# Mutational analysis of an antibody Fv against a Pseudorhodobacter monooxygenase

The starting design was an antibody Fv modelled across a largely helical face of an antibiotic biosynthesis monooxygenase from Pseudorhodobacter. All structures and binding effects were computed, and none was measured experimentally.

Target sequence: MVLTILAQIQAVPGKEDALIAEMHKLIAATRQEAGCLQYDMHRDNDKPGFFMFYENWETRDLWLDHMKAPHLAAYNAATKGWIESLTLNEMTRVG

Starting design: VH: EVQLVESGGVLVKPGGSLKLSCAASGFEPGFSEESWVRQTPEKRLEWVATIWNKDGGPYYTDDVKGRFTVSRDNARNNLFLQMSHLRSEDTGIYYCSRFELVPWKEFWGRGTTLTVSS VL: DIQMTQSPTSLSVSVGETVTITCRISENREHFMAWYQQKEGKSPQLLVYAAYILADGVPSRFSGSGSGTQYSLKINSLQSEDFGNYYCQHEHGSRETFGGGTKVEIK

Predicted complex (target, then binder):
Amino acid sequence: MVLTILAQIQAVPGKEDALIAEMHKLIAATRQEAGCLQYDMHRDNDKPGFFMFYENWETRDLWLDHMKAPHLAAYNAATKGWIESLTLNEMTRVG
Amino acid sequence: EVQLVESGGVLVKPGGSLKLSCAASGFEPGFSEESWVRQTPEKRLEWVATIWNKDGGPYYTDDVKGRFTVSRDNARNNLFLQMSHLRSEDTGIYYCSRFELVPWKEFWGRGTTLTVSS
Amino acid sequence: DIQMTQSPTSLSVSVGETVTITCRISENREHFMAWYQQKEGKSPQLLVYAAYILADGVPSRFSGSGSGTQYSLKINSLQSEDFGNYYCQHEHGSRETFGGGTKVEIK
Repeated sequence: MVLTILAQIQAVPGKEDALIAEMHKLIAATRQEAGCLQYDMHRDNDKPGFFMFYENWETRDLWLDHMKAPHLAAYNAATKGWIESLTLNEMTRVG
Repeated sequence: EVQLVESGGVLVKPGGSLKLSCAASGFEPGFSEESWVRQTPEKRLEWVATIWNKDGGPYYTDDVKGRFTVSRDNARNNLFLQMSHLRSEDTGIYYCSRFELVPWKEFWGRGTTLTVSS
Repeated sequence: DIQMTQSPTSLSVSVGETVTITCRISENREHFMAWYQQKEGKSPQLLVYAAYILADGVPSRFSGSGSGTQYSLKINSLQSEDFGNYYCQHEHGSRETFGGGTKVEIK
């Protein structure tokens, strides 16, 4: 069963460009992982510090492997203090 | 204040059953990995079981499959380890641990001691 | 199955010395490796994760390194509070493995 993940990120003001640069590194590495079907970053058109990852994974177990990937850990370390809030939702497509 | 508190460890005879509990308090809702890790009398650390928050997993070390069941009571934020067919090799201090991903934080309880002996 | 070997089993050292602890793992790929410190009578505490990233509040004299089949924890200029047990830990597929441990004690 394909798993959809929505990750909503509010950047600390003034850190938006630095955060995007690190997100591009994260995206490039994540798209090489087994089971990653889609991994796309979006920026809100009205709120310049708000971002959303839209992700689709072949299985939840492969997504859990991603949560312990070295490149995700490196991203979290590099962006420490740049994110005000993060929300993760695990979802199933119903339409 | 964030706390993990294990309970239920006692002396049990081989072949017996026991349920360990881990009460979590002070944690905010979020995505987390919760585990049982035991420490032998020889000070070795052995992973026992993992469950991701809600119904993720469970995962078990091979030695305990079919004998142990990890579960959660999400309403009370409690983690459990139901054990059966206990062996002397199961003797040790049982820790619960909680790993939160954003920000990266890890918490350990104080442990509860299980002794399996005649 | 993945095999993991931690060495040495024990070290007898003086304050100010440099200590290196090694964990070897059978599969040659990038691993999520962690290092833990456990002081007498306490639960384990995370020092390093993802091979090289220091956990919050860990002094900079600790460092992790390695890739592939070999990972190391280094303690530069060991302090008196650093005596205790150290464990490497690997995680993949939500399954965890701990190294056998290294006791670091005063000479």

Binder residues carry the prefix H: (heavy chain) or L: (light chain), and target residues carry none. Numbering runs sequentially along each chain.

Target Lys68 formed salt bridges with H:Glu33 and L:Glu91 and lay against H:Phe99, H:Trp104 and L:Phe32. Heavy-chain hydrophobic residues covered Trp63, Leu64, Met67, Leu86 and Leu88, while L:Tyr49 and L:Ile53 rested on Ala73. H:Tyr59 hydrogen-bonded to Asp61, and L:Asp56 paired with Lys80. Each mutant was built from and compared with the template, the best design up to that point.

## H:Y59D

The predicted affinity of H:Y59D was diminished relative to the template. The CDR-H2 tyrosine had hydrogen-bonded to Asp61, whereas aspartate made no lasting contact. It was probably too short, and its charge was poorly suited to an acidic partner. The mutation was dropped.

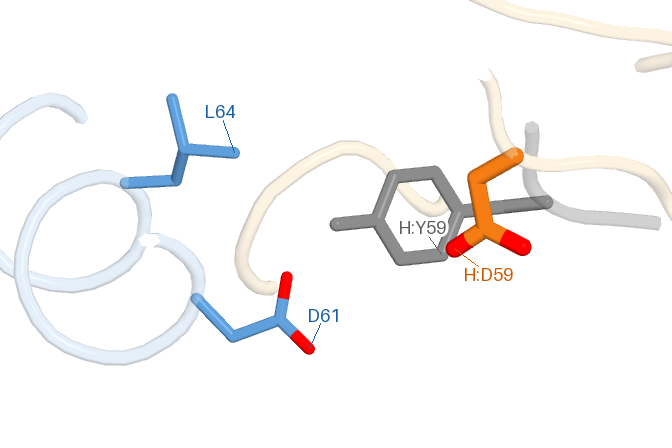
H:Y59D near Asp61 and Leu64, with the old side chain in gray, the new one in orange and target residues in blue. The close-ups each come from a single predicted structure, whose polar contacts are dashed; the description keeps to bonds found in a majority of the models.

## L:Y49R, L:A50P and L:I53W

When L:Y49R, L:A50P and L:I53W were introduced, predicted binding was impaired. In CDR-L2, proline gained contact with Pro70 and Ala73, and tryptophan covered Ala73 and Ala74 instead of Ala73 and Ala77. However, the framework tyrosine on Ala73 gave way to a positive charge near Lys68. Repulsion may have outweighed the added packing, and the template was kept.

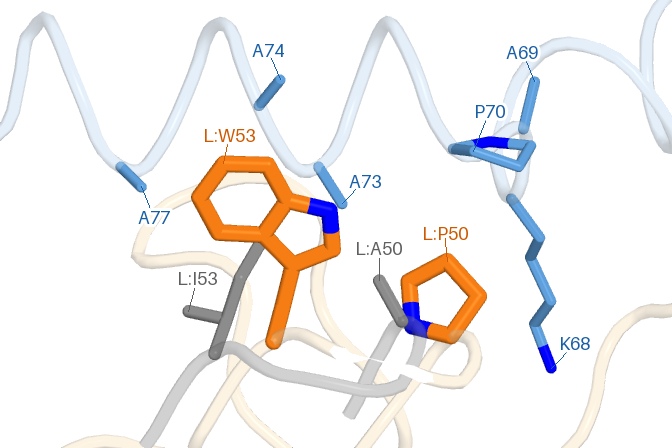
L:I53W and L:A50P with target Lys68, Pro70, Ala73, Ala74 and Ala77.

## L:Y52D, L:D56G and L:S94H

The L:Y52D, L:D56G and L:S94H changes hurt predicted binding. Histidine in CDR-L3 improved on the serine's marginal contact, lying against Leu64 and hydrogen-bonding to Asp65 and the Asp61 backbone. CDR-L2, however, lost its salt bridge to Lys80 and a light touch on Ala74, which possibly cost more. None was retained.

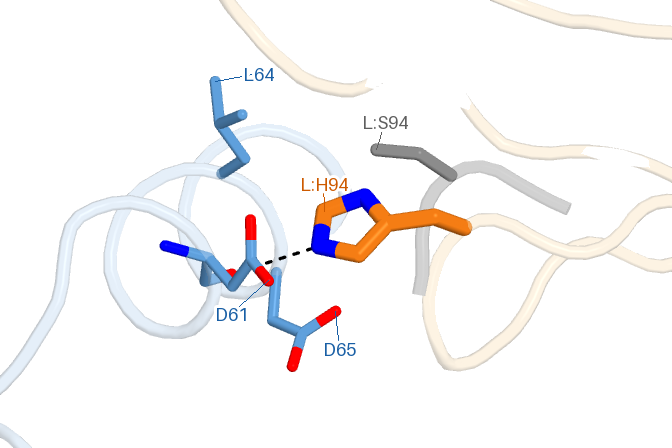
L:S94H with target Asp61, Leu64 and Asp65.

## H:F99W

The H:F99W mutant was predicted to be an improved binder. The CDR-H3 tryptophan itself only grazed Lys68, where phenylalanine had made fuller contact. Elsewhere, H:Trp52 gained contact with Lys68, and H:Trp104 with Met67 and Ala73, suggesting that the larger ring helped indirectly by positioning its neighbours. This mutant became the template.

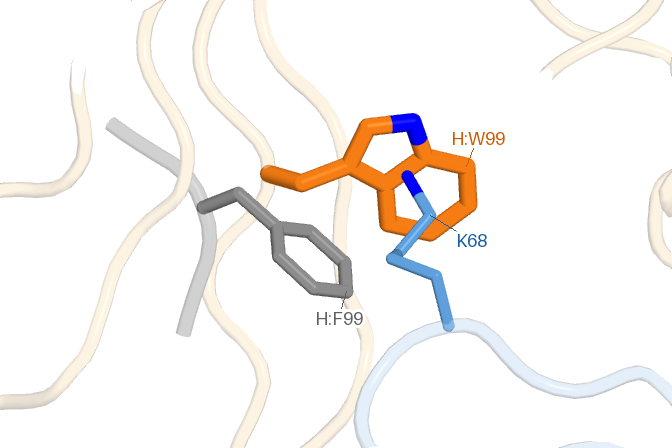
H:F99W beside target Lys68.

## H:D55R, H:G57E and L:E30L

With H:D55R, H:G57E and L:E30L, the modelled complex strengthened. The CDR-H2 arginine kept a backbone hydrogen bond to Arg60 and added a salt bridge to Glu90, although it brought like charge near Arg60 and H:Lys54 lost its bond to that residue. In CDR-L1, leucine gave Pro70 a nonpolar partner where glutamate had scarcely reached it. H:Glu57 made no stable contact. The contributions could not be separated, and all three were carried forward.

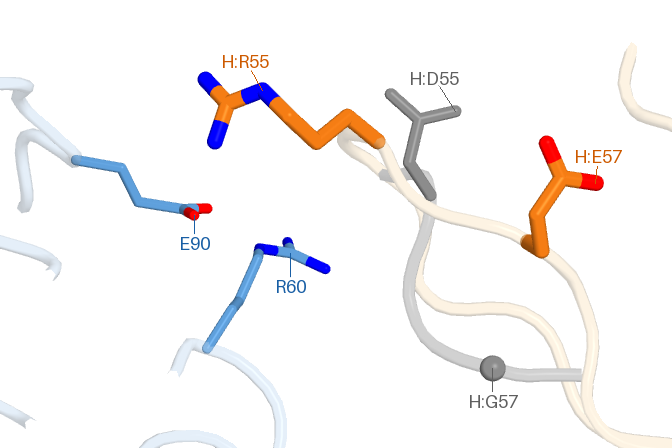
H:D55R and H:G57E with target Arg60 and Glu90.

## H:R55S, L:I53T and L:G93E

Predicted affinity for H:R55S, L:I53T and L:G93E fell far below the template's. Serine gave up the Glu90 salt bridge, and threonine lost most of the isoleucine's contact with Ala73 and Ala77. The CDR-L3 glutamate kept the backbone bond to Asp65 and reached Asp61 and Leu62, but added negative charge to an acidic patch. The Fv shifted, pulling H:Phe31 off Trp63 and Met67. The set was discarded.

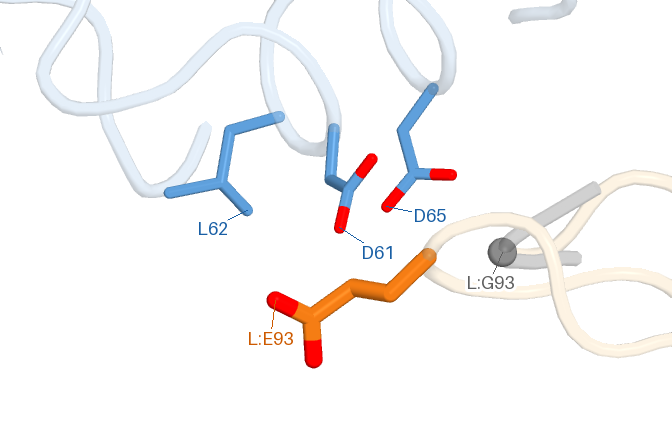
L:G93E with target Asp61, Leu62 and Asp65.

## L:E91H

When L:E91H was introduced alone, predicted binding was severely impaired. The CDR-L3 histidine still lay against Lys68 and hydrogen-bonded to it, but the salt bridge was gone. H:Trp52 also lost contact with Lys68, and L:Tyr49 with Ala73. A largely neutral ring apparently could not replace a carboxylate beside this enclosed lysine, so glutamate was kept.

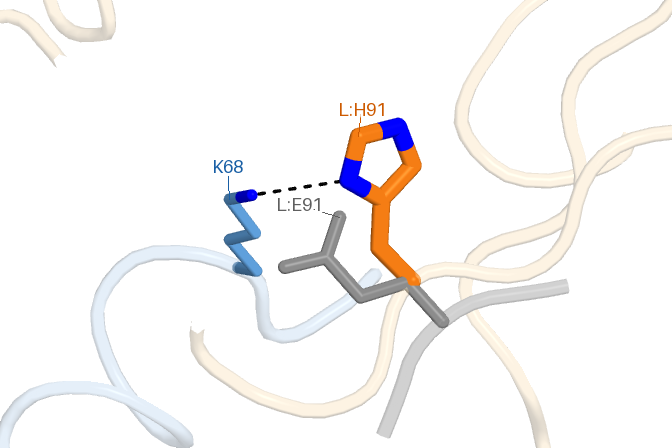
L:E91H beside target Lys68.

## H:F31N, H:R55G and L:E91H

The H:F31N, H:R55G and L:E91H changes greatly hurt predicted binding. The CDR-H1 phenylalanine had covered Trp63, Leu64 and Met67, whereas the small, polar asparagine only brushed Leu88 and Glu90. Glycine lost the arginine's contacts. The Fv moved and H:Glu33 switched to Arg60, so that neither glutamate bridge to Lys68 survived. Since L:E91H was damaging alone, the cost of the others remained uncertain. None was kept.

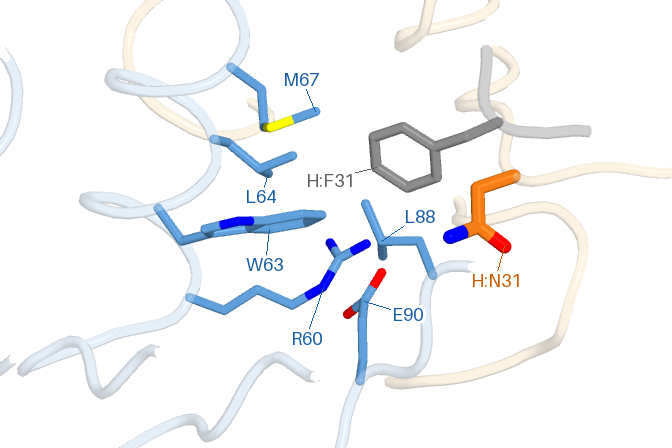
H:F31N with target Trp63, Leu64, Met67, Leu88 and Glu90.

## H:Y59K, L:I53M and L:D56W

The H:Y59K, L:I53M and L:D56W mutant was predicted to be a poorer binder. Lysine replaced the hydrogen bond to Asp61 with a salt bridge, but methionine only skimmed Ala73 and Ala77, and tryptophan forfeited the Lys80 pairing. As the Fv repositioned, H:Trp52 and H:Trp104 left Lys68. The new charge pair evidently did not compensate, and the template stood.

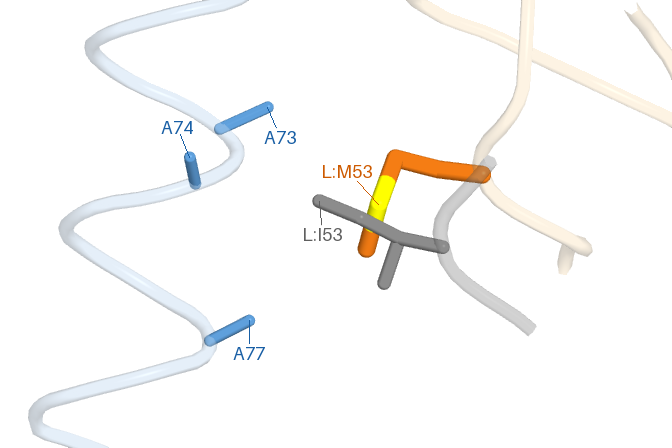
L:I53M with target Ala73, Ala74 and Ala77.

## L:L30V, L:Y49R and L:A50L

With L:L30V, L:Y49R and L:A50L, the modelled complex weakened sharply, and the Fv could not be placed reliably. In the template, L:Leu30 and L:Ala50 had contacted Pro70, and L:Tyr49 had contacted Ala73. Arginine might again have approached Lys68, but no new contacts could be assigned to explain the result. The set was dropped.

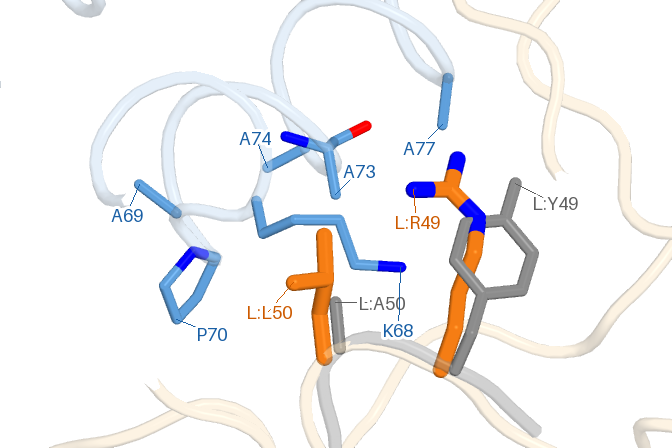
L:A50L and L:Y49R laid onto the template's pose, with target Lys68, Pro70, Ala73 and Ala77.

## H:G56N

The predicted affinity of H:G56N was essentially unchanged. The CDR-H2 glycine had only grazed Arg60, and asparagine made no persistent contact. H:Glu57 gained a salt bridge to Arg60 while H:Arg55 lost its backbone bond there, perhaps an even exchange. Glycine was retained.

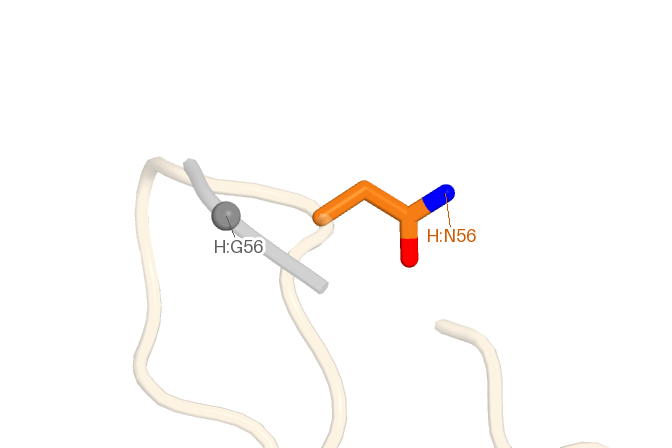
H:G56N, with the old binder laid onto the new pose and no target residue close enough to be drawn.

## H:K54N, H:R55K and L:S94R

When H:K54N, H:R55K and L:S94R were introduced, predicted binding improved. Where serine had hardly engaged the helix, L:Arg94 formed salt bridges to Asp61 and Asp65, hydrogen-bonded to the Asp61 backbone and lay along Leu64.

In CDR-H2, H:Asn54 lost the lysine's faint contacts and H:Lys55 gave up the arginine's bonds. Instead, H:Trp52 made a backbone hydrogen bond to Arg60 and H:Asn53 bonded to Glu90. Charge matching by L:Arg94 was a plausible contributor but was not tested alone. All three entered the template.

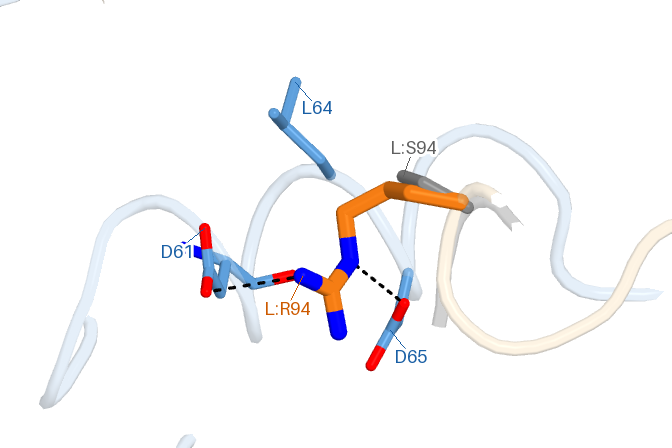
L:S94R with target Asp61, Leu64 and Asp65.

## H:Y59F, H:L101G and L:F32Q

The H:Y59F, H:L101G and L:F32Q changes markedly hurt predicted binding. Lacking the hydroxyl, H:Phe59 held neither Asp61 nor Leu64. Glycine in CDR-H3 lost the leucine's contact with Leu72 and its backbone bond to Asn76. Glutamine in CDR-L1 traded aromatic packing against Lys68 for a hydrogen bond to its backbone. Reduced nonpolar contact probably contributed, and the set was discarded.

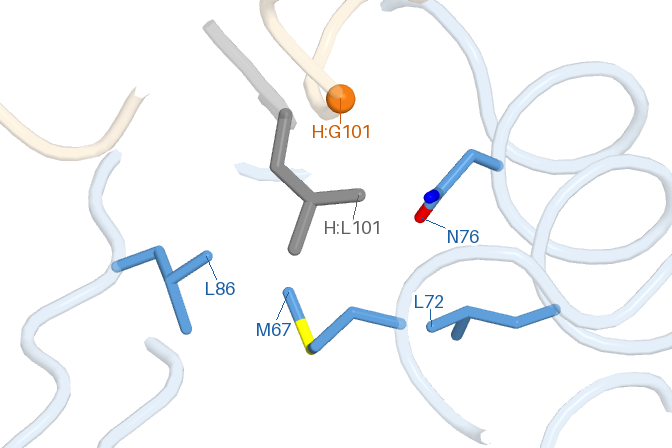
H:L101G with target Met67, Leu72, Asn76 and Leu86.

## H:F31R, H:K55E and H:Y59L

The H:F31R, H:K55E and H:Y59L mutant was predicted to be a much poorer binder. Arginine abandoned the hydrophobic patch of Trp63, Leu64 and Met67, keeping only a trace of contact with Leu88. Glutamate placed like charge near Glu90, and leucine lost the tyrosine's hold on Asp61 and Leu64. Each could have contributed, and none was retained.

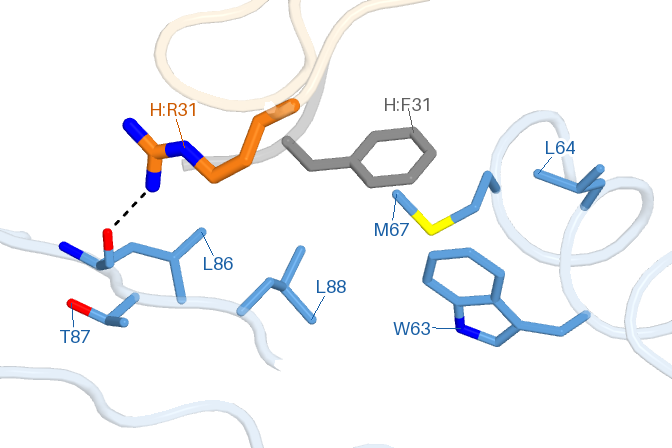
H:F31R with target Trp63, Leu64, Met67 and Leu88.

## H:P29Y, H:Y59I and L:I53S

With H:P29Y, H:Y59I and L:I53S, the modelled complex weakened. Tyrosine in CDR-H1 only brushed Leu86, as proline had. H:Ile59 could not hydrogen-bond to Asp61 and also left Leu64, while L:Ser53 appeared too small to cover Ala73 and Ala77. These losses offered the likeliest explanation, and the template was kept.

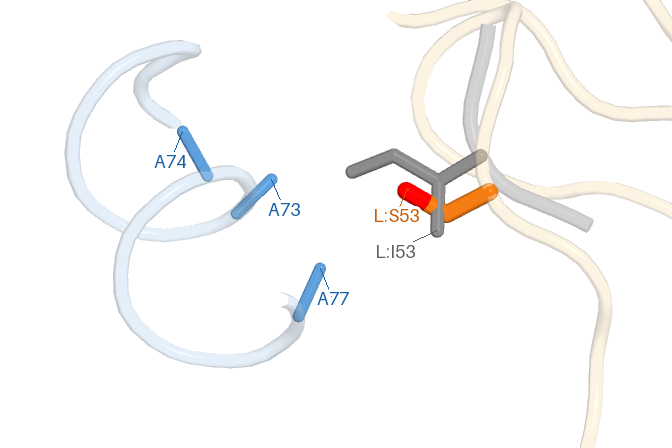
L:I53S with target Ala73, Ala74 and Ala77.

## H:N53K, H:K55R and L:E91F

Predicted affinity for H:N53K, H:K55R and L:E91F was greatly diminished. H:Lys53 lost the asparagine's hydrogen bond to Glu90 despite its complementary charge, while H:Arg55 regained contact with Arg60. Phenylalanine lay against Lys68 but could not balance its charge, consistent with the earlier histidine result. The mutations were dropped.

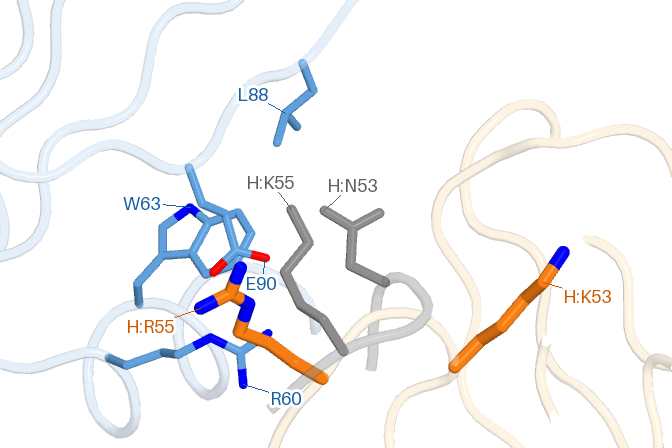
H:K55R and H:N53K with target Arg60, Trp63, Leu88 and Glu90.

## Final design

The best design carried H:K54N, H:D55K (by way of arginine), H:G57E, H:F99W, L:E30L and L:S94R. It was predicted to bind far better than the starting Fv, through a confidently modelled interface.

Final sequence: VH: EVQLVESGGVLVKPGGSLKLSCAASGFEPGFSEESWVRQTPEKRLEWVATIWNNKGEPYYTDDVKGRFTVSRDNARNNLFLQMSHLRSEDTGIYYCSRWELVPWKEFWGRGTTLTVSS VL: DIQMTQSPTSLSVSVGETVTITCRISENRLHFMAWYQQKEGKSPQLLVYAAYILADGVPSRFSGSGSGTQYSLKINSLQSEDFGNYYCQHEHGRRETFGGGTKVEIK

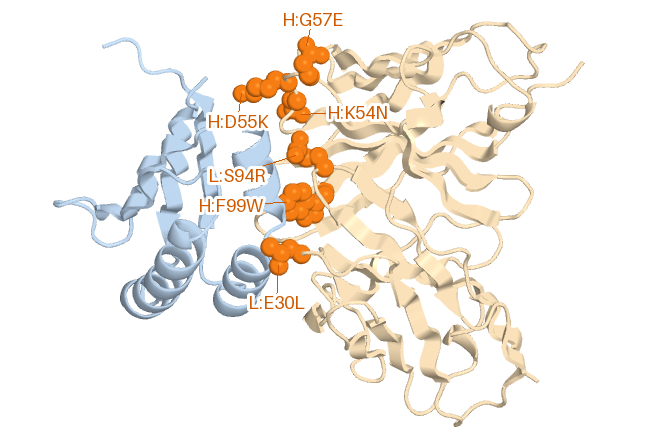
The whole final complex, with the target in pale blue, the binder in pale orange and side chains that differ from the start as orange spheres.

## What the predictions favored

The predictions favored surrounding Lys68 with carboxylates from H:Glu33 and L:Glu91 and aromatic rings from H:Trp52, H:Trp99 and L:Phe32. Single mutations supported tryptophan over phenylalanine at H:99 and glutamate over histidine at L:91.

At the acidic Asp61 and Asp65 patch, the preferred design offered arginine at L:94 and tyrosine at H:59. Every mutant lacking that tyrosine fared worse, although only aspartate was tested alone.

Nonpolar surfaces were best served by nonpolar partners: H:Phe31 over Trp63, Leu64, Met67 and Leu88, H:Leu101 at Leu72, H:Val102 at Ile83 and Leu86, and H:Trp104, L:Tyr49 and L:Ile53 around Ala73. At the edges, H:Asn53 bonded to Glu90 and L:Asp56 paired with Lys80. Evidence for these positions came from combined mutations or contacts alone.

The predictions argued against removing the negative charge beside Lys68, placing positive charge near it, adding acids near Asp61 or Glu90, and replacing the hydrophobic anchors with small or polar side chains.